Mutational analysis of a nanobody designed against a pyridoxamine 5'-phosphate oxidase domain protein

The target is a pyridoxamine 5'-phosphate oxidase N-terminal domain-containing protein from a Deltaproteobacteria bacterium.

Target sequence: MVKLTQEMKDLVGRAEVAKVLATINPDGTPNVGPKMSTHVLDDGSLAYAEVTAKHHYENVKRDPRVAIAVVDWAGRAGFRFIGEAEIHESGELYDLEASRLPPEWKPRAAVRVKVSEVHSLSGPQAGERIL

Starting nanobody, numbered sequentially along the chain: QVQLQESGGGLVQAGGSLRLSCAASEHLSSSTVLGWFRQAPGKEREFVAAIYWFSPEIYYADSVKGRFTISRDNAKRTQYLQMSSLKPEDTAVYYCAAFRLGTTITSGRSTAYWGQGTQVTVSS

The predicted pose of the binder on its target:
């Protein structure tokens, strides 16, 4: 498990920056789409809420390998986080993620992503693993 | 500051349909969630539906699933609530809302912007 830098945490924390999740479909093809509830959970983890709980949710239940891309085009900064997902359908992480959603939303699950690699998507190290 | 303007409310017979619109005064961040809430006289405001501004994720209250559809047109900064199979218990003031979700360790609550509301009345 890596230790996220402050620059990485700051970028993930910017509300205007898109967060895109990739998961593995049953046939091995990638499923890719925005997961805008994504935030930094701790020094080595990201978290997001599964509200509709469709393909990403089912994919992660079967195969926990995920990637999250965060790119700020205007600021010319970006990272790809590689890790494994943990699904929490109740308990402390679930309650945290539910509290971050609009009133009366009940997510299907909270998902923690334990980050194992970080790749740069910008600047002179673009495409390189940096953690 | 974001300002929201609802339109499309009115009187409709039970079983009928209405489409509500909500326009935002300025661009919305990608972590914004758009939603509809309603408040009947003497009751607390309750959640109806929500859609992420920059994601296909949608959420409905159980009482409206299958009857209401939320959508958005990002180019017009507008969200819509298509209401079908309306019942007298759907009678309420409908509020559109925009929520800016927290995205950092220290950001634990969403910030909400509300419209002024539009009346929907369903006659029996």
């Amino acid at each position: 498990m890596v230790k996220l830098t402050q620059e990485m945490k700051d970028l993930v924390g910017r509300a205007e920056v898109a967060k895109v999740l990739a998961t593995i479909n049953p046939d091995g093809t990638p499923n890719v789409g925005p997961k805008m509830s994504t935030h930094v959970l701790d020094d080595g983890s990201l978290a997001y809420a599964e509200v509709t709980a469709k393909h990403h949710y089912e994919n992660v239940k079967r195969d926990p390998r995920v990637a999250i891309a965060v790119v700020d085009w205007a600021g010319r900064a970006g990272f790809r986080f590689i890790g494994e997902a943990e699904i929490h359908e109740s308990g402390e992480l679930y309650d945290l993620e539910a509290s971050r959603l609009p009133p009366e939303w009940k997510p299907r699950a909270a998902v923690r992503v334990k980050v194992s690699e970080v790749h740069s998507l910008s600047g002179p190290q673009a495409g390189e693993r940096i953690l | 500051q974001v300002q929201l303007q609802e339109s499309g409310g009115g009187l409709v017979q039970a079983g009928g349909s209405l489409r509500l619109s909500c326009a935002a005064s300025e661009h919305l961040s990608s972590s914004t969630v758009l939603g509809w809430f309603r408040q009947a006289p003497g009751k607390e405001r309750e959640f109806v539906a929500a859609i992420y501004w920059f994601s296909p994720e949608i959420y409905y209250a159980d009482s409206v699933k299958g009857r209401f559809t939320i959508s958005r047109d990002n180019a017009k900064r507008t969200q819509y609530l298509q209401m079908s199979s309306l019942k007298p218990e759907d009678t309420a003031v409908y509020y559109c809302a925009a929520f800016r979700l927290g995205t950092t360790i220290t950001s634990g609550r969403s910030t909400a912007y509300w419209g002024q509301g539009t009346q929907v009345t369903v006659s029996s």

All structures are generated by a model, and all effects on binding are predicted from them rather than measured.

The first mutant combines S55N in CDR2 with I105G in CDR3. As long as both are included, the binder is predicted to underperform the starting sequence. Binder S55 originally grazes target P34 and M36, while I105 rests against target V40. Glycine removes that hydrophobic side chain and loosens the loop, but the mutant cannot be placed reliably on the target, and either mutation could be responsible.

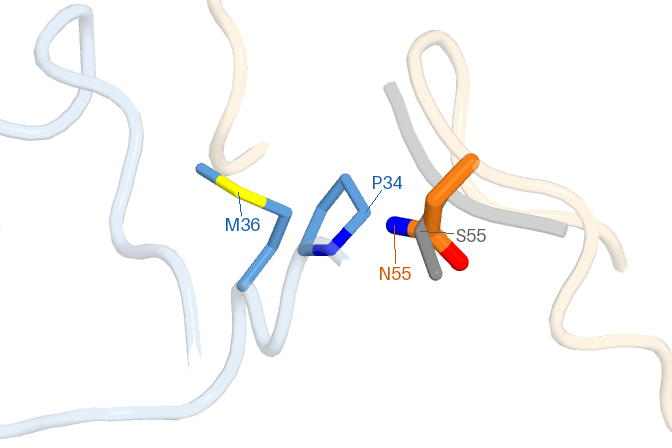
S55N laid onto the earlier pose near target P34 and M36, with the old side chain gray, the new one orange and target residues blue. Only one of the repeated predictions is pictured each time, with dashes for its possible hydrogen bonds; the text counts only contacts that most of the models share.

Our model suggests that I105V alone does not affect recognition of the target. Valine trades the packing against target V40 for glancing contacts with H39, V40, L41 and R100. A smaller branched hydrophobic residue appears sufficient here. The starting design remains the parent sequence.

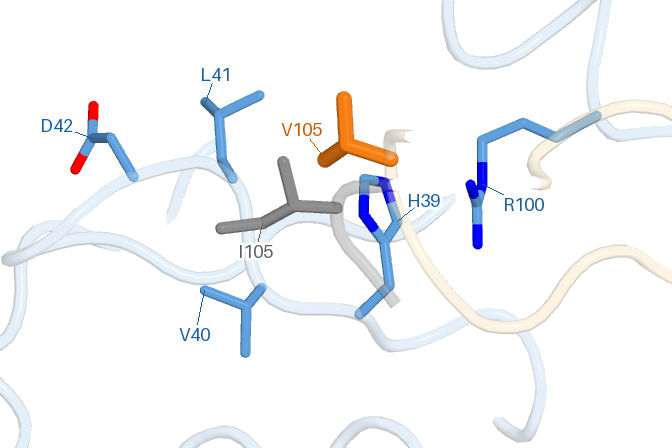
I105V beside target H39, V40, L41, D42 and R100.

After L101Y and G108Y, both in CDR3, the binder is predicted to bind more loosely. In the parent sequence, binder L101 lies against target P102, and binder G108 skims target S99 and R100. Two added aromatic rings may crowd this surface, although the mutant has no dependable structure to show it.

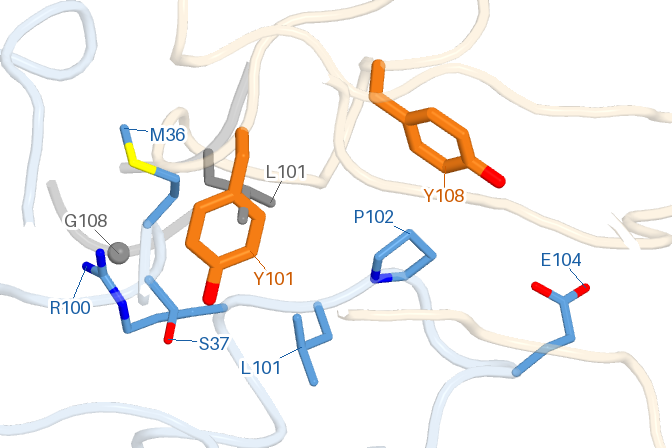
L101Y and G108Y with target M36, S37, R100, L101, P102 and E104.

As long as S29E is included in CDR1, the binder is expected to outbind the parent sequence. Serine only brushes target A15 and E16, whereas the longer glutamate packs against A15. It also brings a negative charge near target E16, so the added packing presumably outweighs some repulsion. S29E is carried forward.

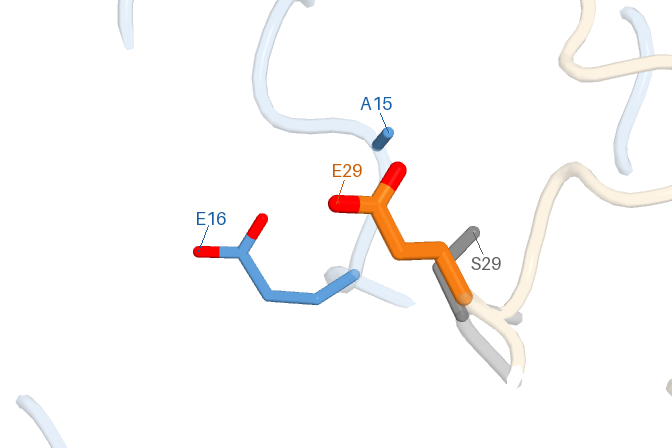
S29E beside target A15 and E16.

Our model suggests that Y52F with S55L, both in CDR2, strongly hinders recognition of the target. Binder Y52 sits against target M36 and W105 in the parent sequence, with S55 at the edge of target P34 and M36. The pair removes a hydroxyl and adds a bulky aliphatic group nearby. No reliable binding mode emerges, leaving the structural cause open.

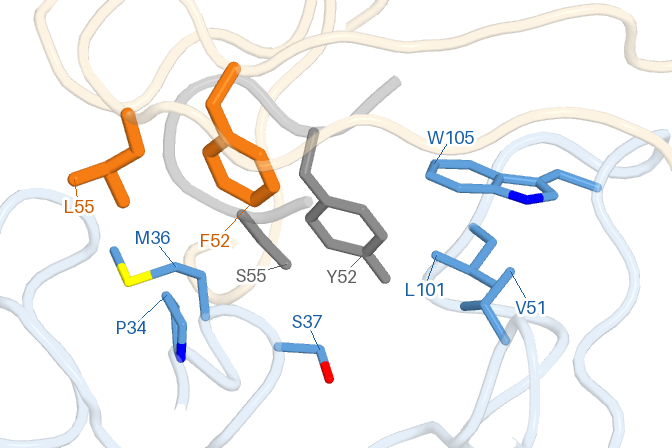
Y52F and S55L with target P34, M36, S37, V51, L101 and W105.

After Y52F and S55N, the binder is expected to bind more loosely than the parent sequence, and its placement is again uncertain. This mutant differs from the previous one only at position 55 and loses less, so asparagine seems less disruptive than leucine beside target P34 and M36. Neither mutant isolates Y52F, and neither is kept.

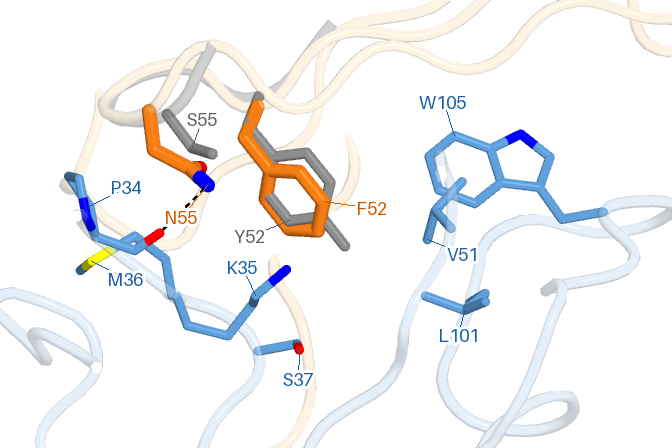
Y52F and S55N with target P34, K35, M36, V51 and W105.

As long as V33L is included in CDR1, the binder is predicted to fall short of the parent sequence. Binder V33 nestles against target P102 and W105, while the leucine mutant gives no trustworthy pose. Both residues are hydrophobic, which suggests that the site selects for shape and has little room for a longer side chain.

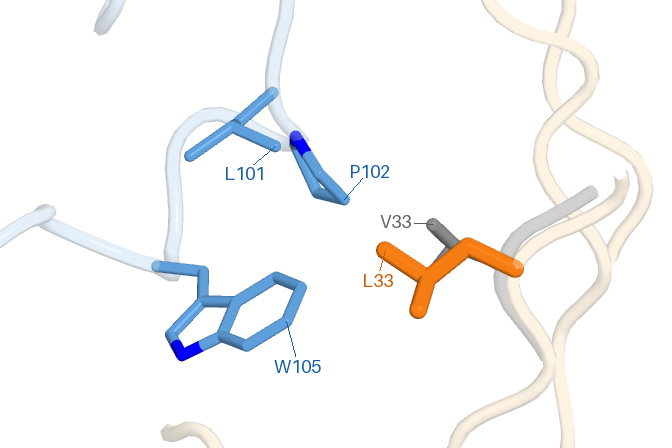
V33L beside target L101, P102 and W105.

Our model suggests that G102P with S110P, both in CDR3, enhances recognition of the target. Binder P102 keeps the backbone hydrogen bond that glycine makes to target R100 and adds packing against that residue. Binder P110 settles onto target R100 and L101, which serine only skims, although binder S31 loses its packing with target A15. The rings add nonpolar surface and may stiffen the loop in its bound shape. Both are carried forward, with their separate contributions unknown.

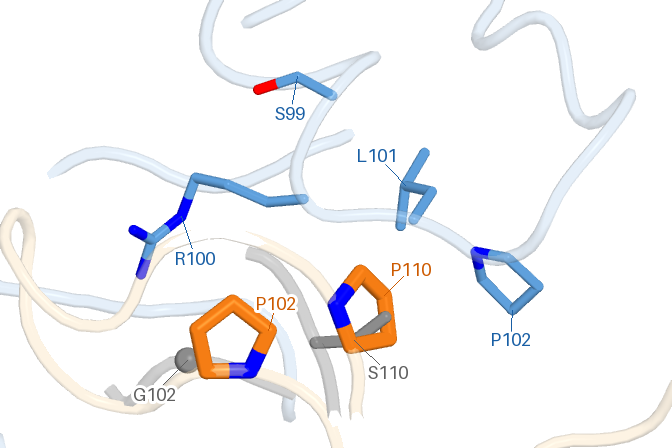
G102P and S110P with target S99, R100, L101 and P102.

After S55A, the binder is predicted to bind as before. In the current parent sequence, binder S55 contacts target P34, whereas alanine leans toward target M36. One small contact replaces another, and the hydroxyl appears dispensable. Serine is retained.

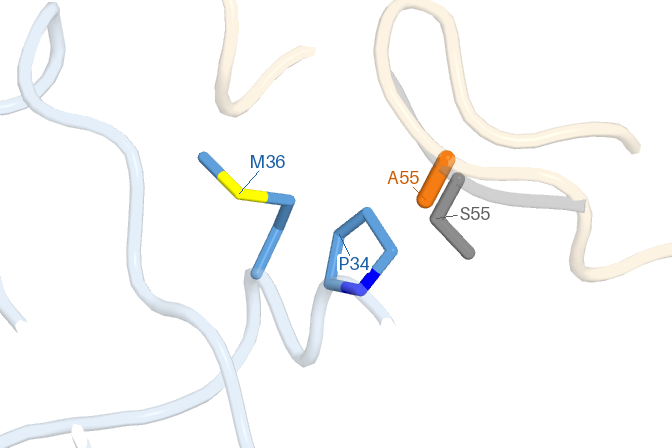
S55A beside target P34 and M36.

As long as F54V and E57W are included in CDR2, the binder is expected to underperform the parent sequence by a wide margin. Binder F54 normally covers target M36, and E57 forms a salt bridge with target K35 despite lying near target E50. The mutant has no reliable placement. Losing the aromatic contact, losing the charge pair and accommodating a large indole are all plausible costs that this mutant cannot separate.

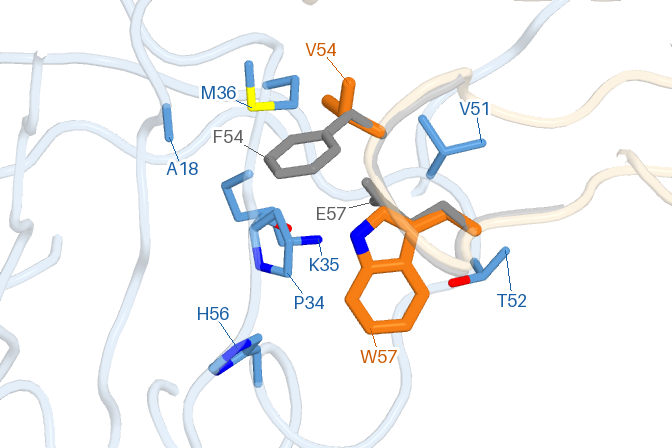
F54V and E57W laid onto the earlier pose, with target A18, P34, K35, M36, V51, T52 and H56.

Our model suggests that Y52F with I105V enhances recognition of the target. Binder F52 contacts both target M36 and W105, where the tyrosine of this parent sequence engages only W105. Binder V105 keeps contact with target L41 but gives up L96. Elsewhere, binder S30 gains a hydrogen bond to the target E16 backbone, binder S31 and F54 gain packing with target A15 and A18 respectively, and binder E57 is no longer close to target E50. Phenylalanine may suit this nonpolar patch better, since I105V alone is neutral, but that comparison comes from an earlier parent sequence. Both mutations are carried forward.

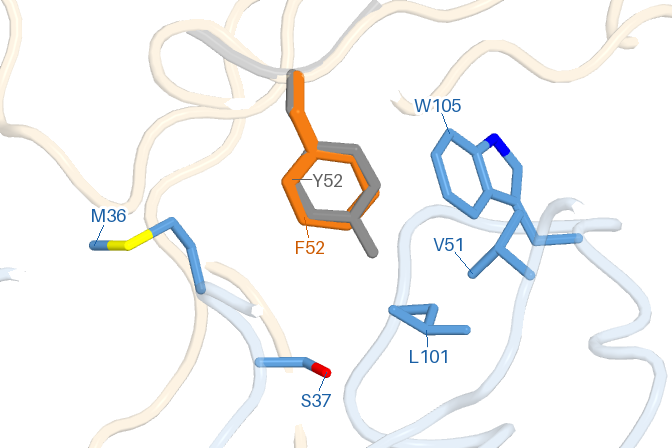
Y52F among target M36, S37, V51, L101 and W105.

After S30T in CDR1 and A112P in CDR3, the binder is predicted to bind tighter. Threonine preserves the packing of serine against target E16 and its hydrogen bond to that backbone, while position 112 has no stable target contact before or after. Local contacts therefore do not explain the gain, which may reflect a shift in loop shape. Binder I58 gains a backbone hydrogen bond to target T52, binder T104 exchanges its bond to target R100 for packing against target G13, and binder E57 again approaches target E50. Both mutations join the parent sequence.

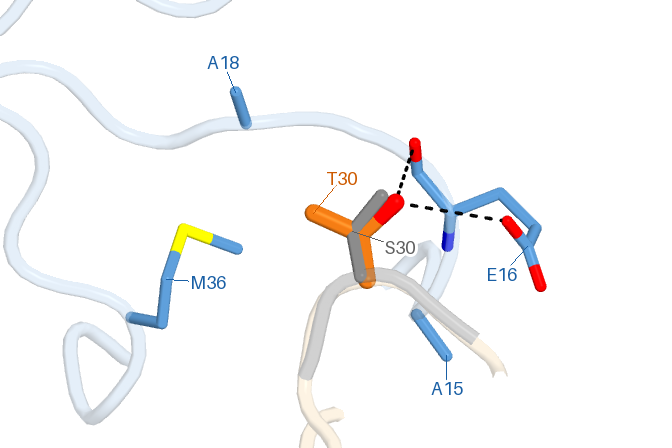
S30T with target A15, E16, A18 and M36.

As long as I58P is included in CDR2, the binder is predicted to fall far behind the parent sequence. The backbone hydrogen bond from binder I58 to target T52 gives way to a marginal contact. Proline lacks an amide hydrogen and restricts the backbone, either of which could break that bond. The disturbance seems to spread, as binder T30 loses its hold on target E16 and binder F52 leaves target M36.

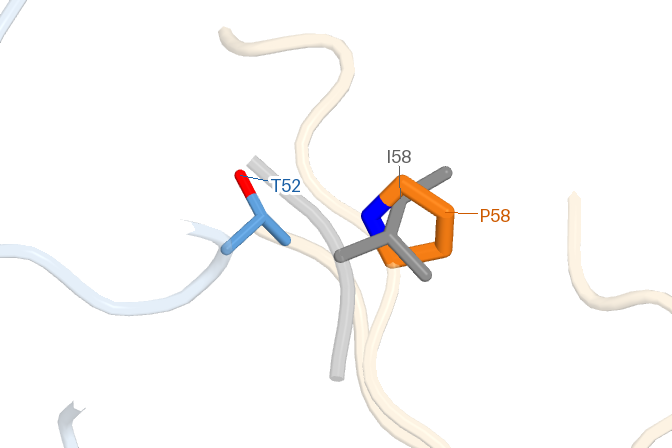
I58P beside target T52.

Our model suggests that L101R in CDR3 severely hinders recognition of the target. Binder L101 rests on target S37 in this parent sequence. Arginine instead reaches target A15 and bonds to the backbone of target R100, bringing two positive charges together. Binder T103 and R109 gain hydrogen bonds to the target backbone, but binder E29 and T30 lose their packing with target E16. Repulsion and lost packing apparently cost more than the new bonds return.

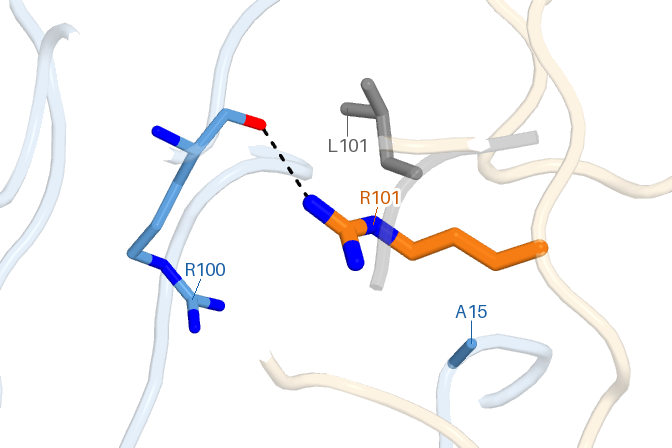
L101R with target A15 and R100, the old binder laid onto the new pose.

After I58F and Y59K in CDR2, the binder is expected to bind about as well as before. Binder F58 keeps the backbone hydrogen bond to target T52 and adds packing there. Binder K59 still lies against target W105 but lacks the contact of tyrosine with target V51, and binder T106 loses contact with target L96. Gains and losses may cancel, and the pair is not adopted.

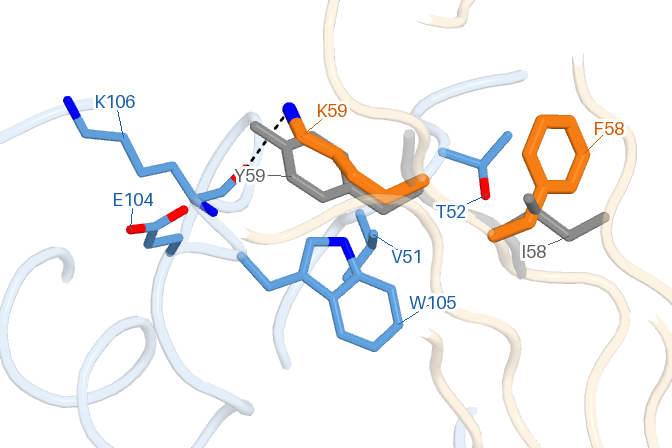
I58F and Y59K with target V51, T52, E104, W105 and K106.

With R109K included in CDR3, the binder is expected to track the parent sequence closely. Either positive side chain only grazes target S99, consistent with a peripheral position. Nearby target contacts thus change little, while in CDR2 binder E57 gains packing with target T52 as binder I58 loses its hydrogen bond to it. Arginine stays.

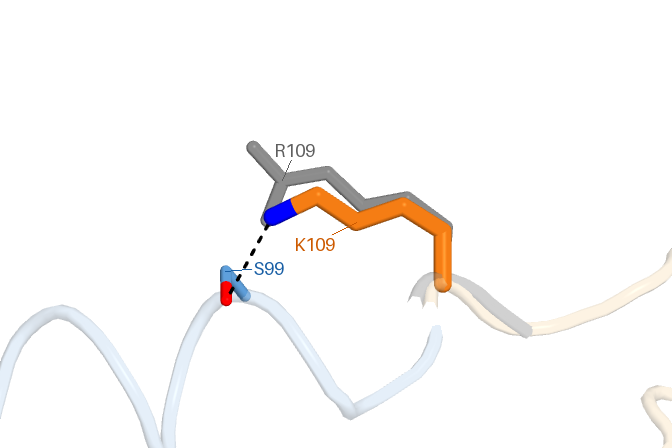
R109K beside target S99.

Our model suggests that T106W in CDR3 hinders recognition of the target. Binder T106 bonds to the backbone of target V40, touches target L96 and uses its own backbone to bond with target R100. Tryptophan holds no stable contact and is probably too large for this niche. Its neighbours also rearrange: binder V105 loses its backbone bond to target R100, while binder T104 gains one and leaves target G13. Threonine is retained.

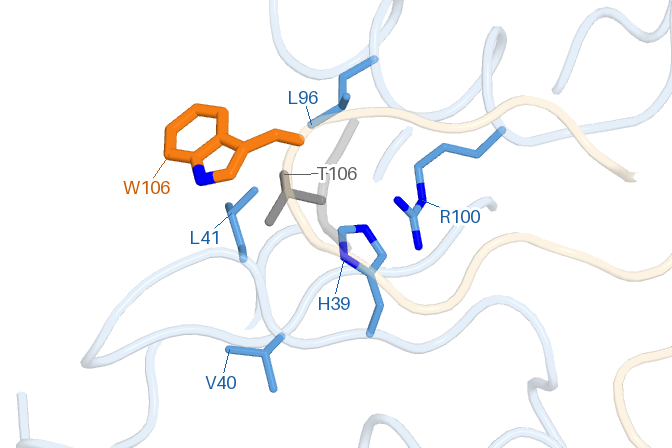
T106W with target H39, V40, L41, L96 and R100.

The best design overall carries S29E, S30T, Y52F, G102P, I105V, S110P and A112P. It is predicted to bind far better than the starting nanobody, and its interface is modelled with confidence.

Final sequence: QVQLQESGGGLVQAGGSLRLSCAASEHLETSTVLGWFRQAPGKEREFVAAIFWFSPEIYYADSVKGRFTISRDNAKRTQYLQMSSLKPEDTAVYYCAAFRLPTTVTSGRPTPYWGQGTQVTVSS

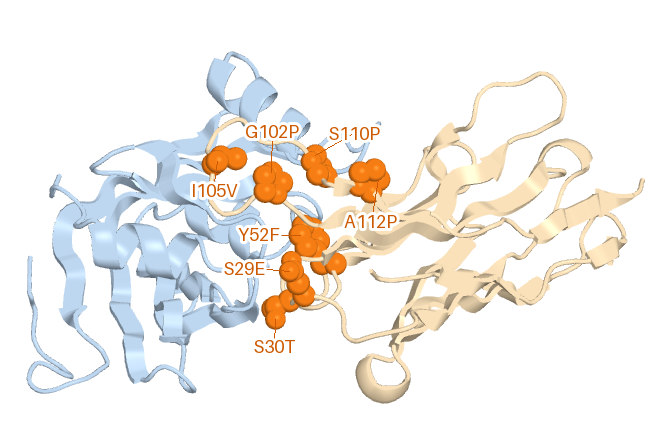
The final complex, with the target pale blue, the binder pale orange and side chains that differ from the start as orange spheres.

The predictions favor a binder that covers the nonpolar surface around target M36, P102 and W105 with closely fitting hydrophobic residues. Binder V33 and A50 supply compact side chains, and F47, F52, F54, Y59 and F99 supply aromatic ones. Beside this patch, the favored design has a small residue at position 55, a glutamate at 57 facing target K35, and a non-proline residue at 58 next to target T52. In CDR1, glutamate at 29 and small hydroxyl-bearing residues at 30 and 31 engage target A15 and E16.

In CDR3, the predictions favor prolines at 102 and 110 together against target R100, leucine at 101, valine or isoleucine at 105, and a threonine at 106 that can bond to the target V40 backbone. Position 109 accepts arginine or lysine. The predictions disfavor leucine at 33, proline at 58, arginine at 101 and tryptophan at 106, as well as the combined replacement of F54 and E57 by valine and tryptophan. Larger residues at 55, glycine at 105 and tyrosines at 101 and 108 also appear best avoided, although that evidence comes only from double mutants.